Mutating a minibinder against D,D-heptose 1,7-bisphosphate phosphatase

The target is D,D-heptose 1,7-bisphosphate phosphatase from Alphaproteobacteria.

Target sequence: MSKVSKSPSVFLDRDGVLNKDIGYVHKPSQINWIPGAKEAVALLKNQGYLVFVVTNQSGIARGLYTEDEVEYLHAWMNTELLKSGGSSIDDFRYSPYHPAFENETYANFKNWRKPAPGMILDIIEKWPVDNLKSFLIGDRQSDIKAAEAANITGFLFNGGDLLTFVEAILASR

Starting binder: MRSEREEVLELFNYHMGVGLDYAIDDLAALPPDASEEERLAIVRKDFAKGLDLFVAEMRELARRR

The two are predicted to dock like this:
């Protein structure tokens, strides 16, 4: 029997949930934070949640930007979160794969691209996630399907203030 | 890449790419027996997103004259 304590966890989409989605966001100058997004991350961390990002980044396969640019952006986003609320994202996953762009380099990431659950499952394998107490927030049906395929609850965010949205989820549990 | 027409076409393709990417993901999220009407509605919605992004950028460029 495992003695490792599992933690409630939140899986966040990036574009349309943490930052406004202007298409192919890949550098700090393009980040416009969704209202309440930084505060929502801080609240979740203060409540004992692990917080993760799982994001489709088809711009990589399209040749519009690189994995290094996405990784730099994610590190920068964590710097911004630490400055504003003293909390940060515990880990990030991105899918560089695009089914319409033949690219043998990224073919092994087919199951990572939402609605497939691969990014979520990779985190669950490597972090002590309590699936029953965990949930995903995304702004598209592909996010909800990825959560379902990973056996976690998905919530569809339709815009507005992310802090208010997270508060409502937490009050209902 | 230097002419005004080439720049507009480049921006159009860029933003319509966003629409295509979302449509592919959202169609993949549908059950296999989803109706044709459901599939068409998704395609329309997601490409409208790409078009809206393109229009927004064109309007911004026009304001900077």
């Amino acid at each position: 029997m495992s003695k490792v304590s599992k933690s409630p966890s939140v899986f966040l989409d990036r574009d349309g949930v943490l930052n406004k989605d202007i298409g192919y966001v890949h550098k700090p100058s393009q980040i416009n934070w969704i209202p309440g997004a930084k505060e929502a991350v801080a609240l979740l961390k203060n409540q004992g949640y692990l917080v993760f990002v799982v994001t489709n980044q088809s711009g990589i396969a399209r040749g519009l930007y690189t994995e290094d640019e996405v990784e730099y952006l994610h590190a920068w986003m964590n710097t911004e979160l630490l400055k504003s609320g003293g909390s940060s994202i515990d880990d990030f996953r991105y899918s560089p794969y695009h089914p319409a762009f033949e690219n043998e380099t990224y073919a092994n990431f087919k199951n990572w691209r939402k609605p497939a659950p691969g990014m979520i499952l990779d985190i669950i394998e490597k972090w002590p996630v309590d699936n029953l107490k965990s949930f995903l927030i995304g702004d598209r049906q592909s996010d909800i399907k990825a959560a379902e395929a990973a056996n976690i609850t998905g919530f569809l965010f339709n815009g507005g203030d992310l802090l208010t949205f997270v508060e409502a989820i937490l009050a209902s549990r | 890449m230097r002419s005004e027409r080439e720049e507009v076409l480049e921006l159009f393709n860029y933003h319509m790419g966003v629409g295509l990417d979302y449509a592919i993901d959202d169609l993949a999220a549908l059950p296999p027996d989803a109706s044709e009407e459901e599939r068409l509605a998704i395609v329309r919605k997601d490409f409208a997103k790409g078009l809206d992004l393109f229009v927004a950028e064109m309007r911004e460029l026009a304001r900077r004259r």

All structures and outcomes here are computed predictions, and none has been verified by measurement.

The first variant is G17A+V18D. Both original residues make backbone hydrogen bonds to target Y24. G17 makes another to target R62, and V18 rests against target G23 and Y24. The pair is likely a large setback, and the model finds no reliable binding arrangement. A methyl may crowd the close backbone approach, or a carboxylate may sit poorly against the tyrosine ring.

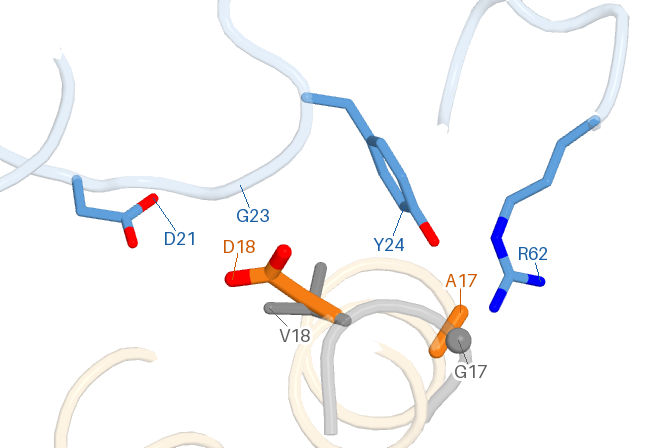
G17A+V18D near target D21, G23, Y24 and R62, with old side chains gray, new ones orange and target residues blue. These views use one predicted model apiece and draw its polar contacts as dashes; only those that persist from model to model count as bonds in the text.

V18F+D25N changes the same valine along with binder D25, which hydrogen bonds to target N56 and forms a salt bridge with target R113. This variant is predicted to bind far worse than the starting design, and its placement is uncertain. Asparagine keeps the shape of aspartate without its charge, so losing the salt bridge is a plausible cause, though V18F is not tested alone.

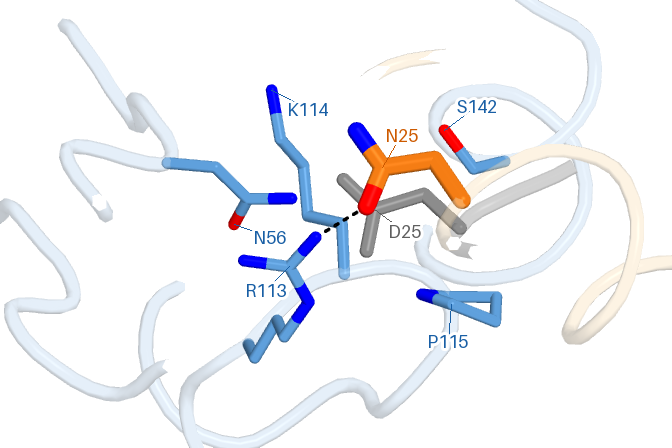
D25N near target N56, R113 and P115.

D21L+D26W replaces two binder acids. D21 hydrogen bonds to target Y24, S58 and H98 and pairs with target R62, while D26 pairs with target R140. The computed outcome is strongly negative for binding. The binder shifts to a different pose, with L21 against target Y24 and R62 and W26 against R140. Both salt bridges are gone, and nonpolar contact with the arginines seems a poor substitute.

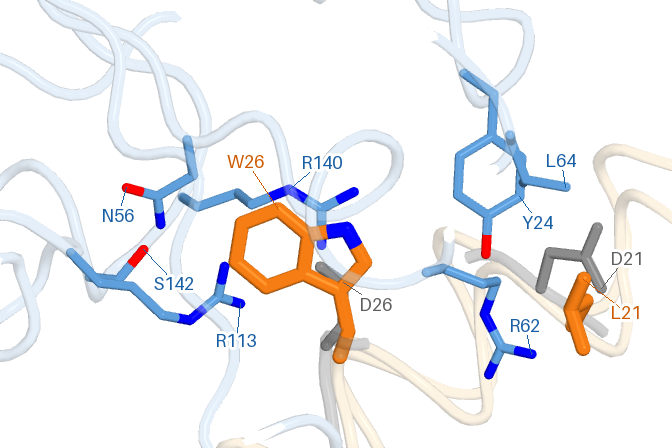
D21L+D26W near target Y24, R62 and R140.

In A29F+D46W, the binder's original A29 nestles among target P115, Q141, S142 and K145, and its D46, on the second helix, pairs with target R140. Predicted binding is severely impaired, with no dependable pose. Phenylalanine may be too large for the alanine's niche, and tryptophan cannot balance the arginine's charge.

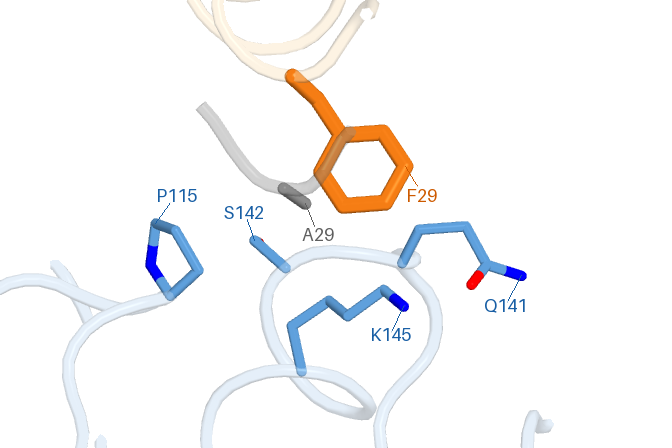
A29F near target P115, Q141, S142 and K145.

A28D+K49F alters binder A28, which lies against target P115, and binder K49, which only grazes target D21. This is likely an improvement, and it becomes the best design so far. D28 keeps the proline contact, while F49 now rests on target D21. The ring may fill space that the flexible lysine left open, and the new acid may suit nearby target R113. Either could account for the gain.

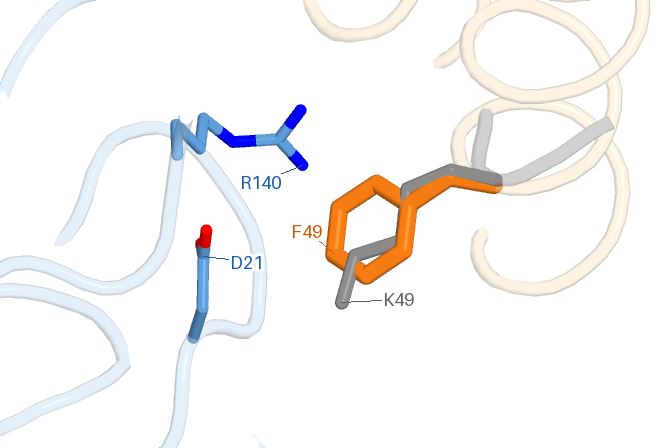
K49F near target D21 and R140.

Next is Y14F+D25S. Binder Y14 leans on target Y24 and L64, and D25 engages target N56 and R113. The variant is expected to underperform the best design so far. F14 keeps both contacts, but S25 makes only a hydrogen bond to R113. Binder D21 trades its salt bridge with target R62 for one with R113, and both it and V18 lose hydrogen bonds to target Y24. Binder I24 also reaches target P99. One reading is that removing the charge at 25 draws the neighboring acid out of place.

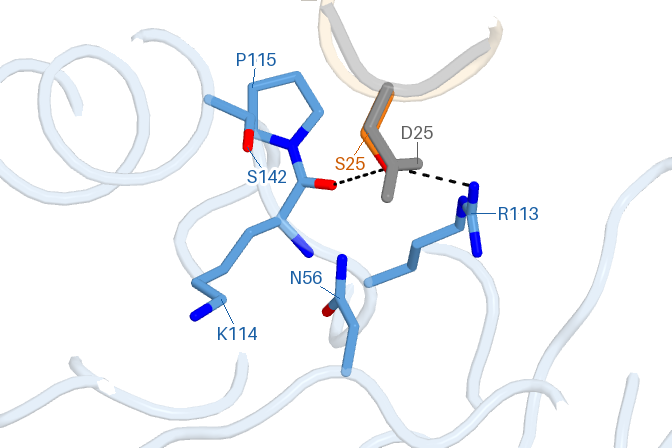
D25S near target N56, R113 and P115.

V18Y+Y22K changes the binder valine beside target G23 and Y24, and the binder tyrosine that hydrogen bonds to target D21 and touches target R140. The computed outcome is positive for binding, and both mutations are carried forward. Y18 preserves the valine's contacts while adding packing and a hydrogen bond to target D21, apparently taking over from the old tyrosine. K22 lies along R140 despite their like charges, so Y18 is the more plausible source of the gain, though neither is isolated.

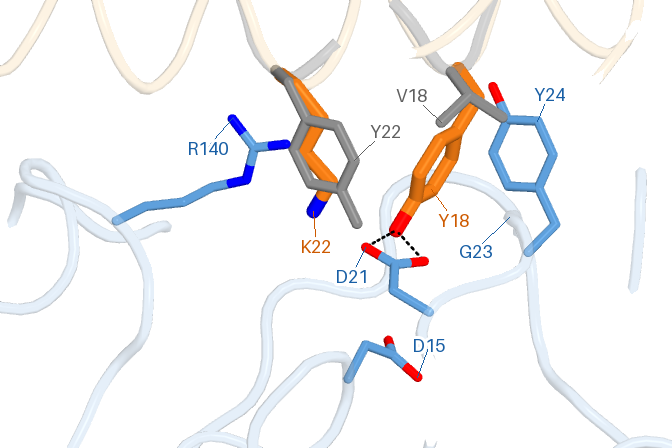
V18Y+Y22K near target D21, G23, Y24 and R140.

L20G+D21S+D46I changes binder L20, which just brushes target R62, and the binder acids paired with target R62 and R140. Modelled binding is greatly weakened, and no trustworthy pose emerges. Two salt bridges become impossible at once, and glycine may also loosen the first helix.

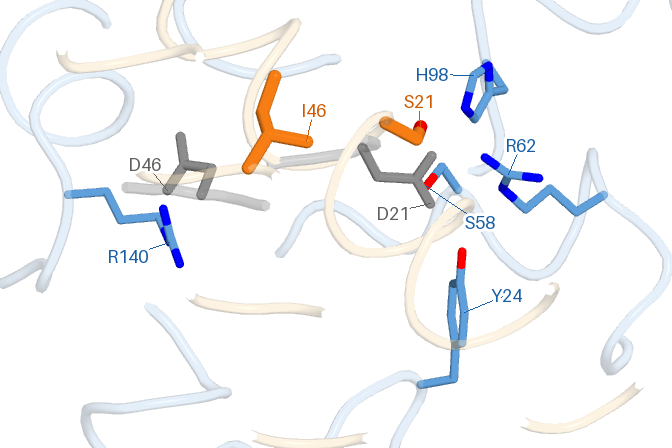
D21S+D46I near target Y24, S58, R62, H98 and R140.

D21H+A29G alters binder D21, with its bonds to target Y24, S58, R62 and H98, and the alanine beside target P115. It is likely a major setback. H21 holds only Y24, G29 makes no lasting contact, and binder G17 loses its backbone bonds to target Y24 and R62. The helix probably loses its seating at both sites.

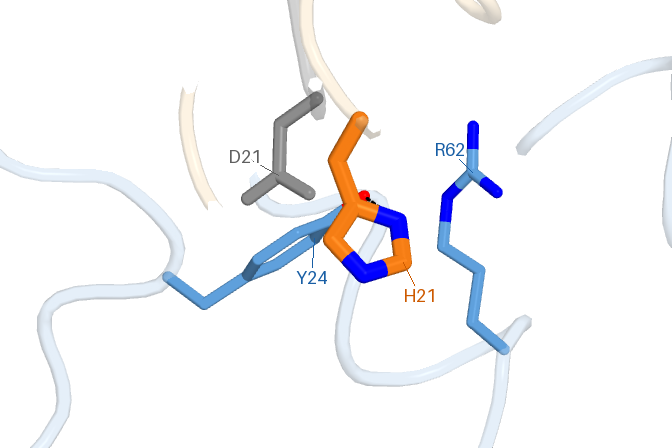
D21H near target Y24 and R62.

D25T+L53Y replaces the binder's partner for target N56 and R113, along with binder L53, which covers target I22. The variant is predicted to fall far short of the best design so far, and cannot be placed with confidence. Threonine is uncharged and less comfortable in a helix, while tyrosine may fit poorly against the isoleucine.

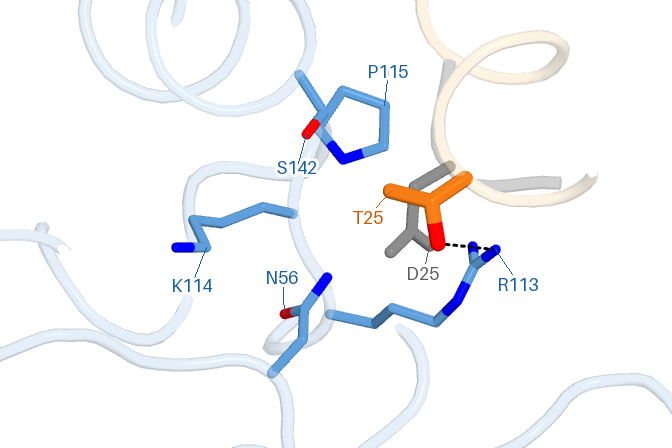
D25T near target N56, R113 and P115.

D21K+K22Q changes the binder acid paired with target R62 and the binder lysine next to target R140. The computed effect on binding is sharply negative, with no settled pose. Glutamine should relieve repulsion from R140, so the likelier problem is the positive charge introduced near R62.

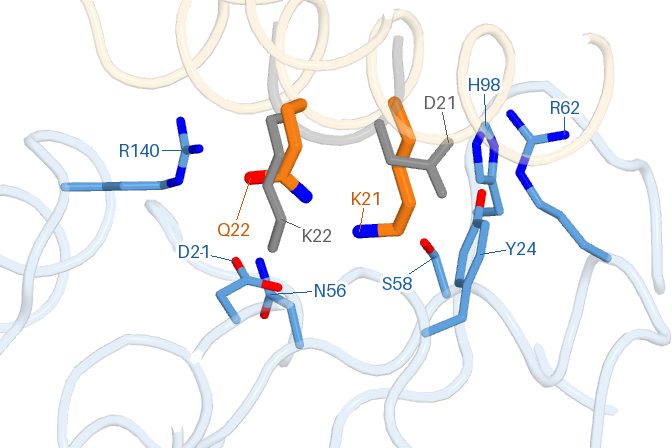
D21K+K22Q near target Y24, S58, R62, H98 and R140.

D28R+D46N alters the binder acids that touch target P115 and pair with target R140, respectively. Predicted binding is roughly preserved, and the mutations are not kept. R28 still meets the proline, though it brings a like charge near target R113. N46 hydrogen bonds to R140, and binder D21 gains packing against target H98. Neither acid appears essential, perhaps because the replacements keep the same partners.

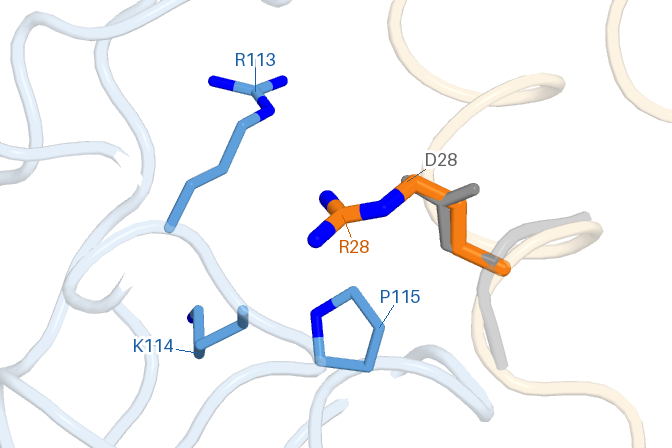
D28R near target R113, K114 and P115.

D21S+K22S shortens the binder residues that meet target R62 and R140. This is likely a large step backward, and the model cannot settle on a complex. Serine can hydrogen bond, but it probably lacks the reach and charge to hold R62 together with target Y24, S58 and H98.

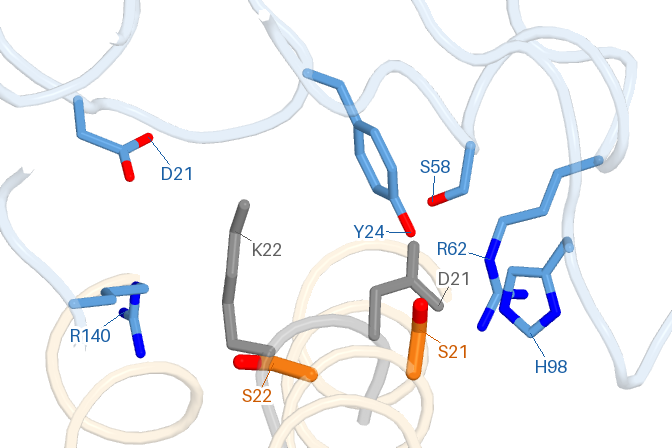
D21S+K22S near target Y24, S58, R62, H98 and R140.

D21N+L53E again changes the acid at target R62, this time with the leucine over target I22. The variant is expected to bind much worse than the best design so far, and its pose is unreliable. Even an amide of similar shape may be unable to stand in for the carboxylate, although putting a charge against nonpolar I22 could also be responsible.

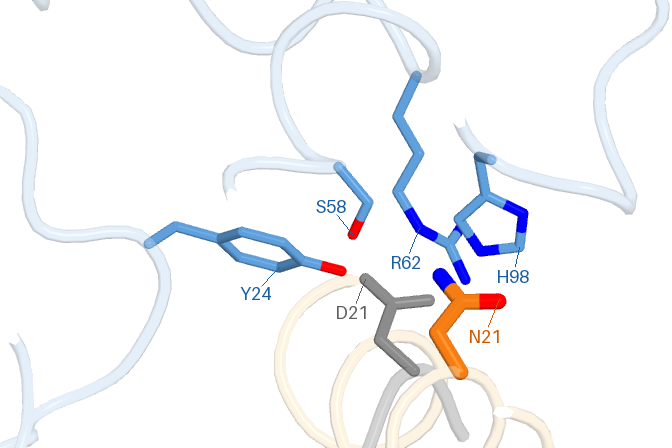
D21N near target Y24, S58, R62 and H98.

Y18N+F49D+L53T replaces three binder residues that cover the target loop from D21 to Y24. The computed outcome is heavily unfavorable for binding. N18 keeps its hold on target Y24 but loses target D21 and G23. D49 has no steady partner, and T53 still touches target I22. Binder D21 adjusts, touching target S58 and R62 and bonding to H98 through backbone instead. Smaller polar residues probably leave the loop poorly covered, and D49 may be repelled by target D21.

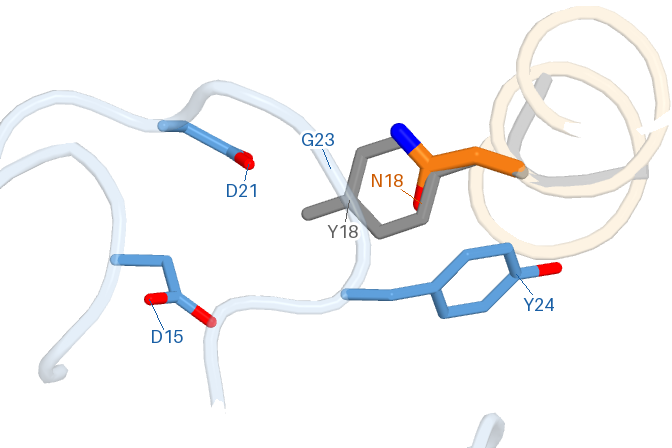
Y18N near target D21, G23 and Y24.

D21F+A29V changes the binder acid bonded to target Y24, S58, R62 and H98, and the alanine among target P115, Q141, S142 and K145. Binding is predicted to be badly impaired. F21 lies against target R62, H98, A100 and F101 without the polar bonds, and V29 loses K145. Binder K22 gains a backbone bond to target R140, but G17 and Y18 lose theirs to target Y24, and G17 also releases R62. The added bulk may lever the helix away from that tyrosine.

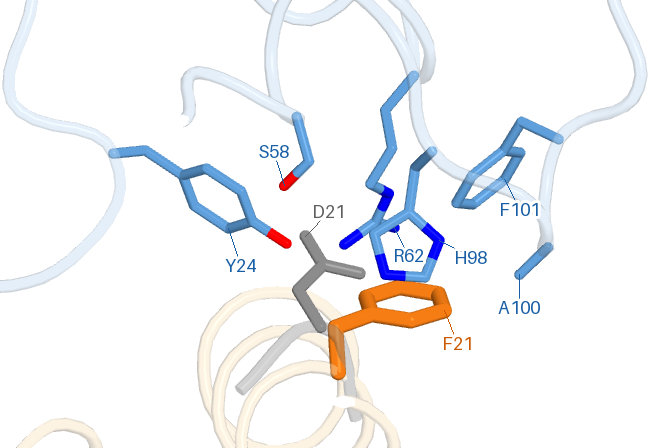
D21F near target R62, H98, A100 and F101.

D26E+R39M+D46E lengthens two binder acids that pair with target R140 and replaces binder R39, which has no stable target contact. This is likely an improvement, and all three mutations are kept. E46 retains its salt bridge and adds packing against R140. E26 gives up its salt bridge but lies along target R140, Q141 and S142, hydrogen bonding to the backbone of the last two and the serine's side chain. Binder D21 also nestles against target S58 and H98, now bonding to the latter through backbone. M39 stays out of contact, so the glutamates' extra reach is the likeliest explanation, though untested separately.

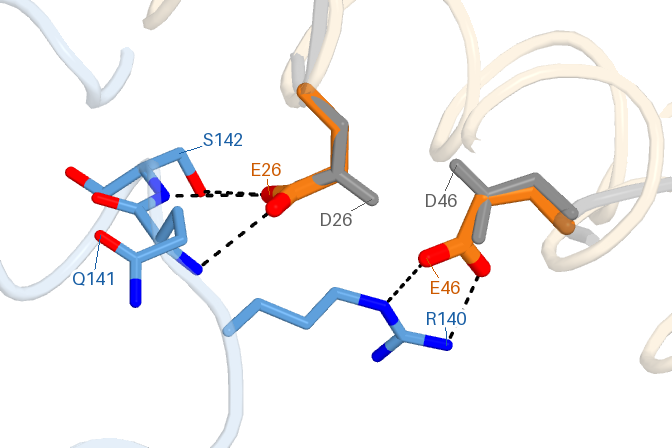
D26E+D46E near target R140, Q141 and S142.

The best design overall carries V18Y+Y22K+D26E+A28D+R39M+D46E+K49F. It is predicted to bind far better than the start, with a confidently modelled interface.

Final binder: MRSEREEVLELFNYHMGYGLDKAIDELDALPPDASEEEMLAIVRKEFAFGLDLFVAEMRELARRR

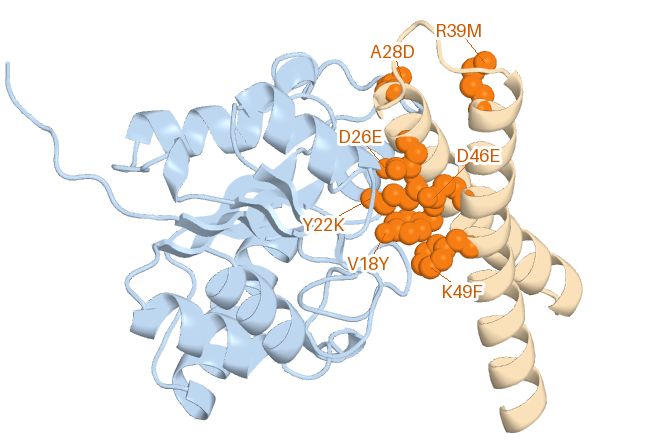
The final complex, with the target pale blue, the binder pale orange and side chains that differ from the start as orange spheres.

The predictions favor a binder that meets this target's arginines with acids. Aspartate at binder 21 engages target Y24, S58, R62 and H98, and aspartate at 25 engages target N56 and R113. Every variant replacing either is predicted to bind worse, though each also carries another mutation. Glutamates at binder 26 and 46 suit the target stretch from R140 to S142, with asparagine apparently tolerated at 46. Position 28 is more permissive, although its aspartate pairs with target R113 in the final model.

Around these charges, the predictions favor close cover of the target loop from D21 to Y24: an aromatic ring at binder 14, glycine at 17, tyrosine at 18, phenylalanine at 49 and leucine at 53. Alanine at 29 appears the right size for the niche beside target P115. They argue against removing the charge at 21 or 25, resizing 29, putting nonpolar bulk at 46, or placing small polar or acidic residues where the binder covers that loop.